# Shaping a nanobody against a bacterial DUF488 protein

The target, a bacterial DUF488 domain-containing protein: MPIKTKRWVVPAEPDDGLRVLICRYRPRGVTKAKETWDVWMRDLAPSPELFDAFYGKGQTPITLDAYRERYMSEMQAQQEKIAELAARVDRGETVTLLCSKDCILEQVCHRTLLAELIEAARKR

The starting binder, a 116-residue nanobody: QLQLVESGGGLVQAGGSMRLSCAASGTISIYFMGWHRQAPGKQRELVAKIVRTLTEYDDSVKGRFTISRDNTKNTVYLQMNSLKVEDTAVYYCAASDPYFGDWDYWGQGTQVTVSS

Structure prediction before any mutation:
């Protein structure tokens, strides 16, 4: 698959291509020398405000549909980065999106939504 | 800071059922809550997790175990049905900060022993 998704702790494989960390915060306890990602694109993660809204930190949690819509809206500001990743895939490169260590639900993890956005931005 | 205390473990025959409880000292609504287990000589493994109302299970327990939470009681449950000898382990309740995904808070564990 040209766009792969993994948790960042899953060992790198030779066919992962460009490994892109999409966490808002840098993983704790990982020195620069031990990083397994090639690039960190923190702005492709949900904003702290959206995380707070989804998990209900200091507020009533928003619905899953509202979360998805807000993430897609936030990514409108990231079209340049998304287009760059799509162009790499169009050239035949693999892009592997890396989410948090114990990102707990594939269907709510932004790596799946972002993979859809990159695929939609492809020219083929 | 967040304290977790498991209860409900013990001895049960294969095919039986058991419910574990995890009482928290504070609000759990914002955490990923999970049950891990560790069999003798094996690595600790995540068997079930819940955030809000969304759940995920290890393949070895799907259809047999159910995780749930009661945020008004700050309590997480693991209902274990159709128990197998290979489910024998110390079961740990844990909580994870959703921003980092690390299991930062752990209970002391409760032993579950499934006899044939």
């Amino acid at each position: 698959m040209p766009i792969k998704t993994k948790r960042w702790v899953v060992p790198a494989e030779p066919d992962d291509g460009l490994r892109v960390l999409i966490c808002r915060y840098r993983p704790r306890g990982v020195t620069k020398a031990k990083e397994t990602w090639d690039v960190w694109m923190r702005d492709l993660a949900p904003s702290p405000e959206l995380f707070d809204a989804f998990y209900g930190k200091g507020q009533t949690p928003i619905t899953l549909d509202a979360y998805r819509e807000r993430y897609m809206s936030e990514m409108q500001a990231q079209q340049e980065k998304i287009a760059e990743l799509a162009a790499r895939v169009d050239r035949g490169e693999t892009v592997t999106l890396l989410c948090s260590k114990d990102c707990i639900l594939e269907q709510v993890c932004h790596r799946t939504l972002l993979a859809e956005l990159i695929e939609a931005a492809r020219k083929r | 800071q967040l304290q977790l205390v498991e209860s409900g473990g013990g001895l049960v025959q294969a095919g039986g059922s058991m419910r574990l409880s995890c009482a928290a000292s504070g609000t759990i609504s914002i955490y990923f809550m999970g049950w891990h287990r560790q069999a003798p000589g094996k690595q600790r493994e995540l068997v079930a997790k819940i955030v809000r109302t969304l759940t995920e299970y290890d393949d070895s327990v799907k259809g047999r175990f159910t995780i749930s939470r009661d945020n008004t009681k700050n309590t997480v449950y693991l209902q274990m049905n159709s128990l197998k000898v290979e489910d024998t382990a110390v079961y740990y309740c844990a909580a994870s900060d959703p921003y980092f995904g690390d299991w930062d808070y752990w209970g002391q564990g409760t032993q579950v022993t499934v006899s044939s």

The site on the target spans a helix bearing F51, D52, F54 and Y55, the following stretch through K57, P61 and L64, a loop with Y25 and R28, and the segment from K101 to V108. Numbering runs sequentially along each chain, without an antibody scheme.

All structures and binding changes here are computed predictions, not measurements. Each mutant is built on, and compared with, the baseline, meaning the best design so far.

## The target's helix and R28

Binder P98, in CDR3, rests against target Y55. Would you keep the P98Y mutant or drop it?

Result: Keep it; predicted binding improves, and it becomes the baseline. Tyrosine still meets target Y55, reaches F51 and D52, and hydrogen-bonds to D52. Binder W103 loses a hydrogen bond to target D102, but the broader coverage of the helix probably outweighs that.

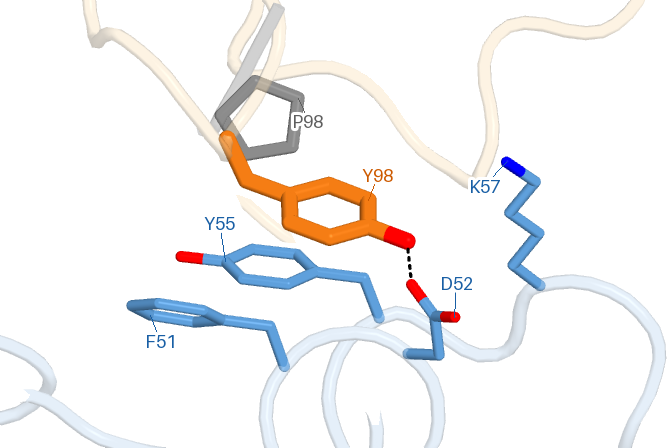
P98Y beside target F51, D52, Y55 and K57, with the old side chain gray, the new one orange and target residues blue. Here and below, any dashes link polar atoms that lie close in one sampled model; the discussion ignores those that don't recur across predictions.

Binder R52 touches target F54 and P61 and hydrogen-bonds to the backbone of F54 and I62. Binder F100 lies against target Y25 and R28, and binder D104 forms a salt bridge with R28. What is the expected outcome of R52I, F100I and D104E together?

Result: Probably much weaker binding. The mutant cannot be placed reliably on the target, and no single substitution can be blamed.

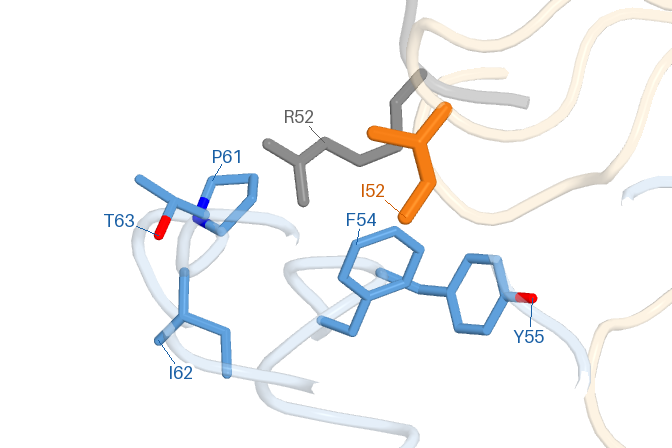
R52I, laid onto the baseline pose, near target F54, P61 and I62.

Is the binder predicted to bind better with D104N, which neutralizes its salt-bridge partner for target R28?

Result: No, worse. Asparagine hydrogen-bonds to R28, and binder D97 picks up a salt bridge to it. Neither seems to replace a negative charge at binder position 104.

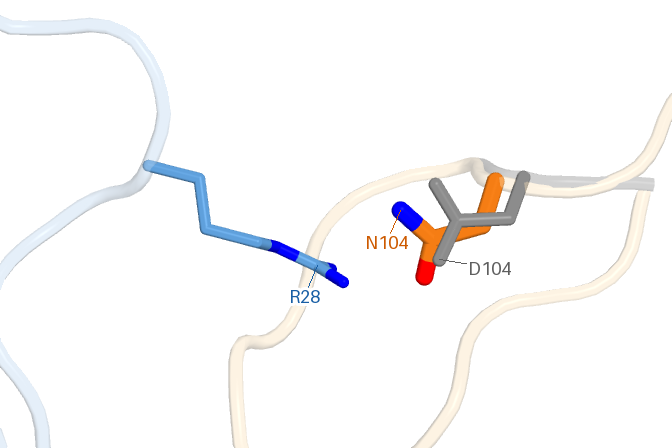
D104N beside target R28.

Binder Y98 covers target F51, D52 and Y55. Predicted gain, loss or no change from Y98R?

Result: A large loss, with no dependable bound structure. Arginine could in principle pair with target D52, but it probably suits the two neighbouring aromatic rings less well than tyrosine.

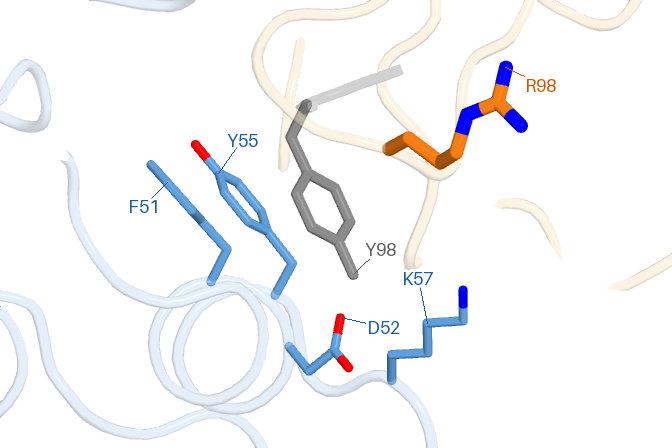
Y98R near target F51, D52, Y55 and K57.

If D104E went into the binder, lengthening the acid that pairs with target R28, would the complex be more or less stable?

Result: About equally stable in the prediction, so the baseline keeps D104. Glutamate preserves the salt bridge, suggesting that charge matters more here than length.

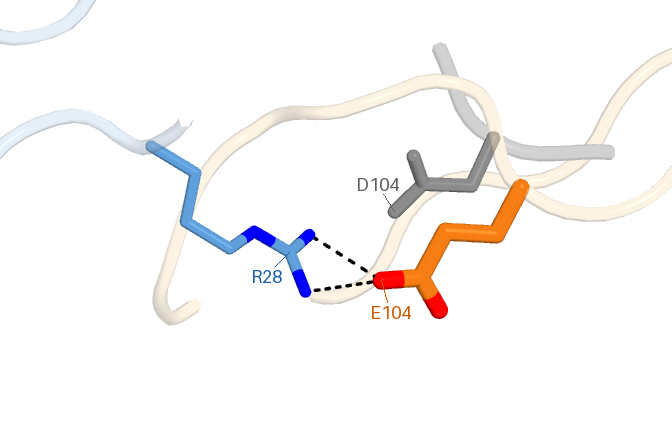
D104E beside target R28.

D104G removes that same binder side chain from beside target R28. Can you tell me whether binding gets worse or better?

Result: Worse, by the prediction. Glycine makes no lasting contact. Binder D97 pairs with target R28, binder F32 reaches target C103, and binder K49 bonds to the backbone of target D102, yet these apparently cannot offset the missing acid.

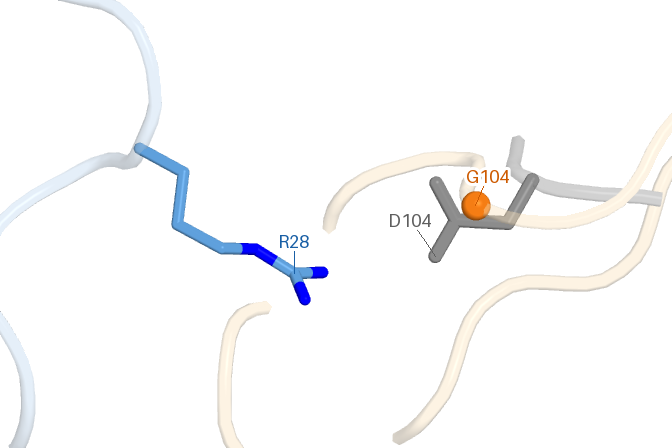
D104G beside target R28.

Binder Y98 offers a ring to target F51 and Y55 and a hydrogen bond to D52. Would you keep the Y98L mutant or drop it?

Result: Drop it; predicted binding suffers. Leucine still touches target F51 and Y55 but loses D52. That is the likely cost, despite new contacts from binder R52 to target Y55 and binder D97 to target R28.

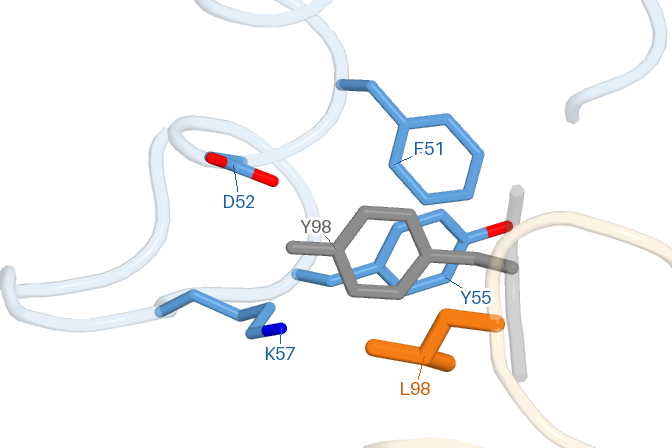
Y98L near target F51, D52 and Y55.

What is the expected outcome of Y98N, which puts a small amide where the binder's ring meets target F51, D52 and Y55?

Result: Probably greatly diminished binding, and no clear binding mode emerges. Asparagine can form hydrogen bonds, but it likely lacks the reach and nonpolar surface this patch needs.

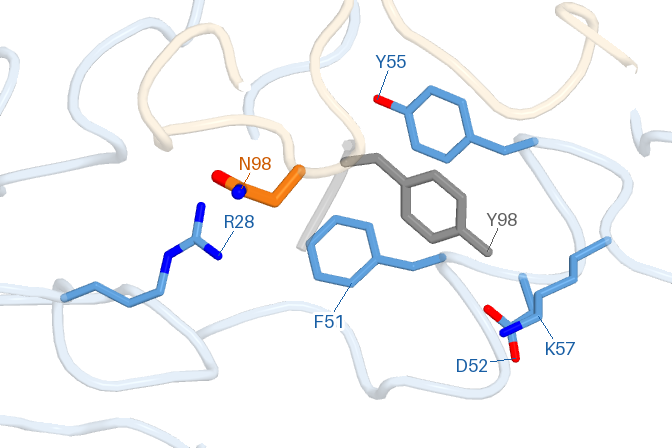
Y98N, laid onto the baseline pose, near target F51, D52 and Y55.

## Around target I104, L105 and F54

Binder K49, in CDR2, touches target I104 and hydrogen-bonds to its backbone, while sitting near the like charge of target R7. Is binding predicted to be better with K49Y?

Result: No, far worse, and the binder's placement becomes uncertain. Any relief from repulsion seems outweighed, perhaps because a rigid ring cannot reproduce lysine's backbone bond.

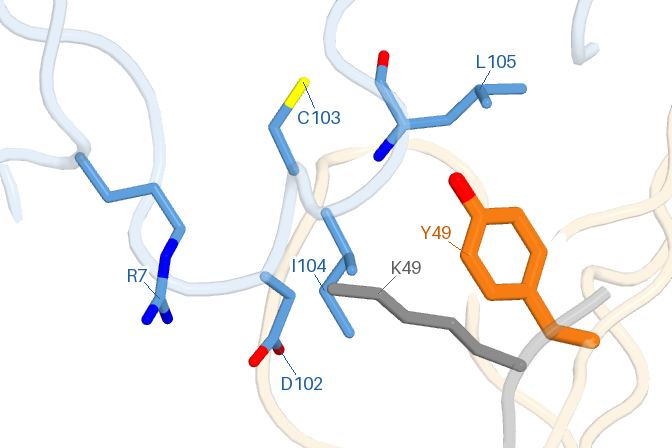
K49Y near target R7, D102 and I104.

K49I instead swaps the lysine beside target R7 and I104 for a branched hydrocarbon. Predicted gain, loss or no change?

Result: A large loss, again without a trustworthy structure. Isoleucine's side chain cannot donate a hydrogen bond, and both mutants suggest that lysine's flexible reach and amino group matter.

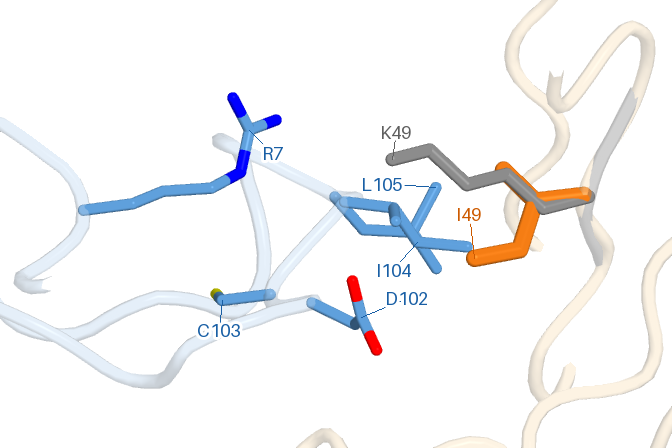
K49I, laid onto the baseline pose, near target R7, D102 and I104.

Binder V51 touches target Y55 and L105, and binder R52 engages target F54, P61 and I62. Binder Y99 meets target Y25 and P48 and hydrogen-bonds to D52. With V51A, R52V and Y99R together, would the complex be more or less stable?

Result: Much less stable, as modelled. With no reliable arrangement to inspect, the contacts cannot say which substitution or combination is responsible.

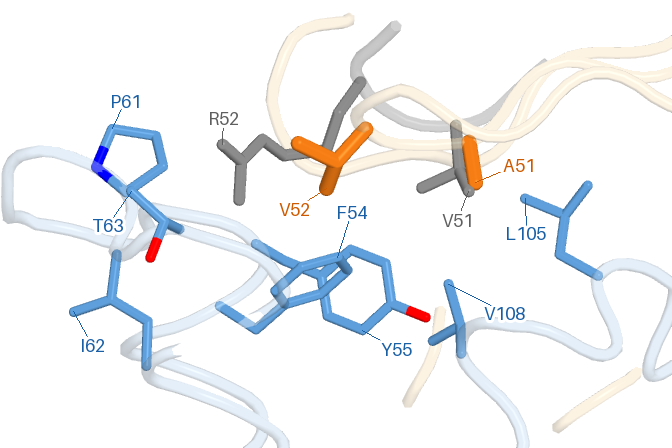
R52V and V51A, laid onto the baseline pose, near target F54, Y55, P61 and L105.

R52G removes the binder side chain that lies on target F54 and P61 and reaches the backbone of I62. Can you tell me whether binding gets worse or better?

Result: Far worse, according to the prediction, which settles on no firm placement. Glycine leaves nothing to cover target F54 and P61 and may also loosen CDR2.

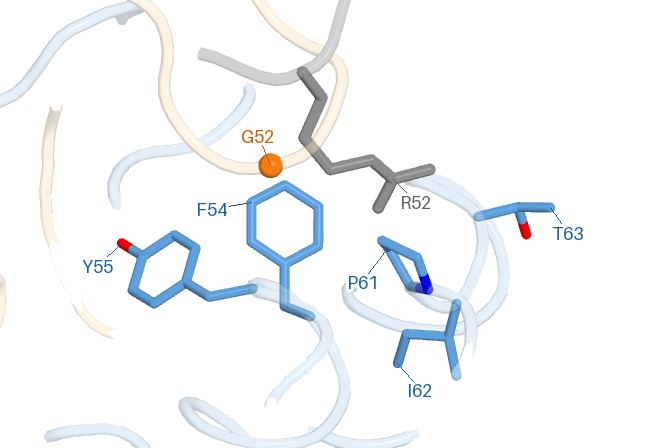
R52G near target F54, P61 and I62.

Binder V51 sits against target Y55 and L105. Would you keep the V51F mutant or drop it?

Result: Drop it; predicted binding suffers badly, and the bound geometry is unclear. The space beside those target residues is probably too tight for a phenyl ring.

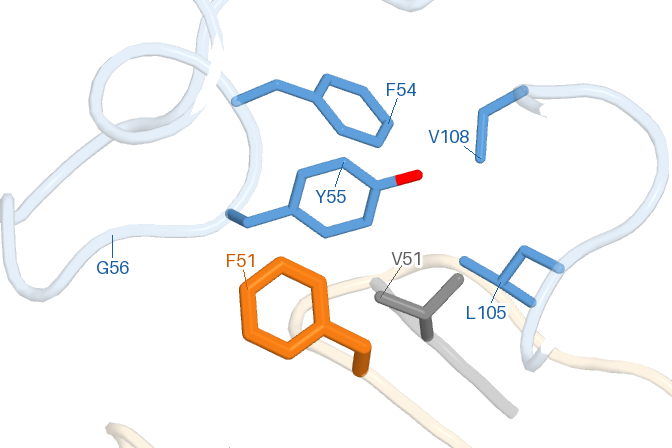
V51F near target Y55, L105 and V108.

In CDR3, Y98 covers target F51, D52 and Y55, W103 touches target D102 and I104, and D104 pairs with target R28. What is the expected outcome of Y98P, W103L and D104R together?

Result: Probably much weaker binding, with no convincing complex. Proline undoes an earlier gain and arginine would bring a like charge toward target R28, though the three effects cannot be separated.

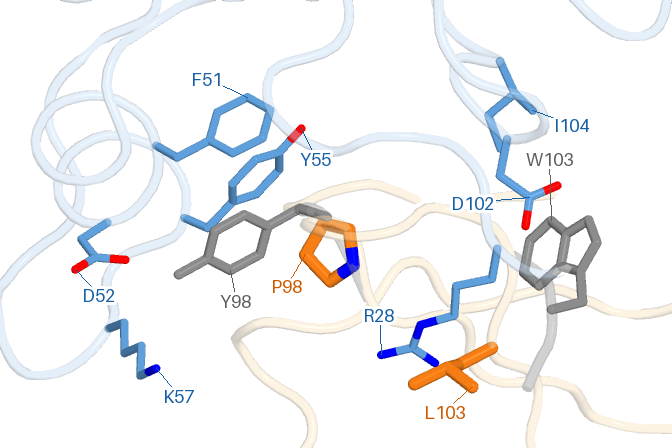
Y98P and W103L near target F51, D52, Y55, D102 and I104.

Binder L54 leans on target L105. Is the binder predicted to bind better with L54Q?

Result: No, far worse. Glutamine still touches L105 and binder R52 gains contact with target Y55, but binder E56 loses its hydrogen bond to the backbone of target E106. A polar amide probably suits this greasy spot poorly and unsettles its neighbours.

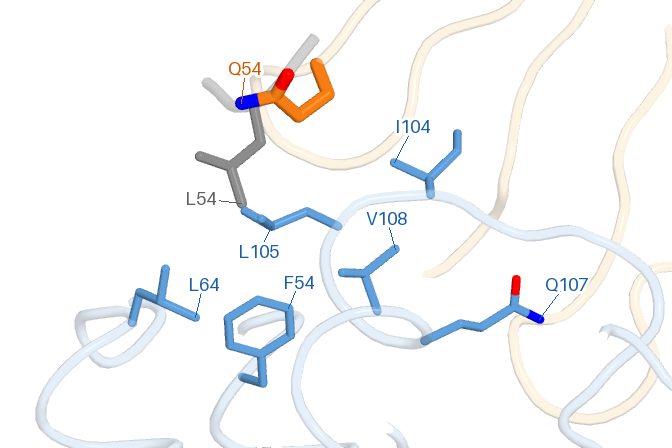
L54Q near target L64, L105 and V108.

## Around target Y55, K57 and C103

Binder F32, in CDR1, touches target Y55. Binder R52 engages target F54, P61 and I62, while binder Y99 meets target Y25, P48 and D52. Predicted gain, loss or no change from F32I, R52V and Y99R?

Result: Gain, and all three enter the baseline. I32 touches target Y55, C103 and I104. V52 covers target F54 and P61 without arginine's hydrogen bonds, and R99 keeps only target Y25. Binder K49 adds contact with target C103 and a bond to the backbone of target D102, while binder L54 reaches target L64.

R52V and Y99R fare very differently here than alongside V51A. A better fit from I32 is a plausible reason, but no mutant isolates it.

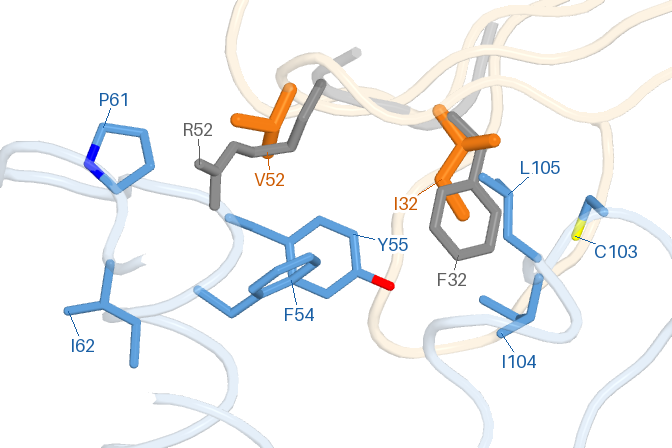
R52V and F32I near target F54, Y55, P61, C103 and I104.

Binder W103 now rests on target C103. If W103E went into the binder, would the complex be more or less stable?

Result: Less stable, as computed. Glutamate sits near the like charge of target D102. Binder K49 gains a salt bridge to that aspartate but loses its bond to target I104, and both it and binder I32 leave target C103. Repulsion and lost packing probably share the blame.

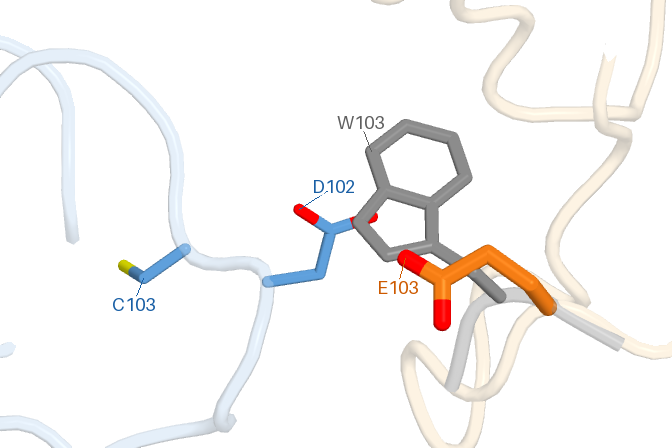
W103E beside target D102 and C103.

Binder I30 touches target K57. Can you tell me whether binding gets worse or better with I30D?

Result: Better, by the prediction, and D30 joins the baseline. Aspartate still touches K57, while binder V52 loses contact with target F54. An acid plausibly suits the nearby positive charge, although no salt bridge appears.

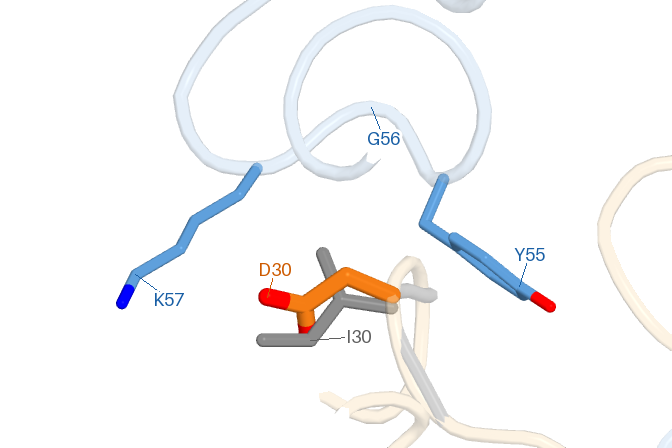
I30D near target Y55, G56 and K57.

Binder V51 still lies against target Y55 and L105. Would you keep V51A, made alone on this baseline, or drop it?

Result: Keep it; predicted binding improves, and the substitution is carried forward. Alanine retains both contacts, and binder V52 regains target F54, so a smaller side chain may let CDR2 settle closer. The earlier triple mutant containing V51A lacks only F32I and I30D, which suggests that its surroundings matter greatly.

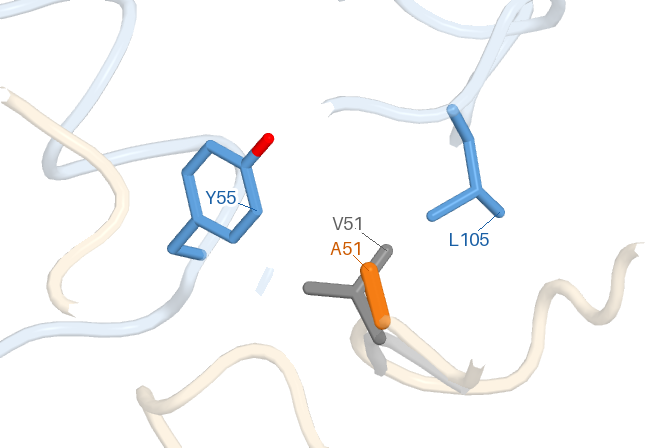
V51A beside target Y55 and L105.

## The whole interface

The best design overall carries I30D, F32I, V51A, R52V, P98Y and Y99R. It has a confidently modelled interface and is predicted to bind far better than the start.

Its sequence: QLQLVESGGGLVQAGGSMRLSCAASGTISDYIMGWHRQAPGKQRELVAKIAVTLTEYDDSVKGRFTISRDNTKNTVYLQMNSLKVEDTAVYYCAASDYRFGDWDYWGQGTQVTVSS

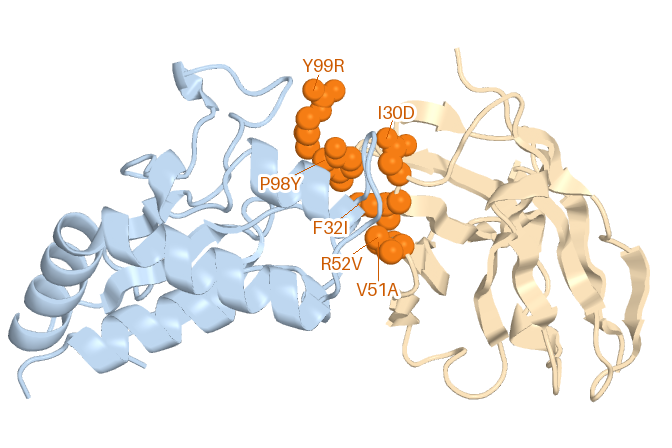
The whole final complex, with the target pale blue, the binder pale orange and side chains that differ from the start as orange spheres.

What does this target want from a binder? In CDR3, the predictions favor tyrosine at 98, covering target F51 and Y55 while bonding to D52, and an acid of either length at 104 for target R28. Binder F100 and D102 also surround R28, though neither is tested alone. Tryptophan at 103, against target C103, is preferred to glutamate.

In CDR2, they favor lysine at 49 for bonds to the target backbone, a small residue at 51, and leucine at 54, near binder E56 and its bonds to target E106 and Q107. Position 52 appears to need a side chain covering target F54 and P61, and valine serves in combination with binder I32 and R99. In CDR1, that I32 spans target Y55, C103 and I104, and aspartate is preferred to isoleucine at 30.

The predictions argue against an aromatic ring at binder position 51, glycine at 52, a polar amide at 54, an acid facing target D102, and giving up the binder's K49, its Y98 or its negative charge at 104.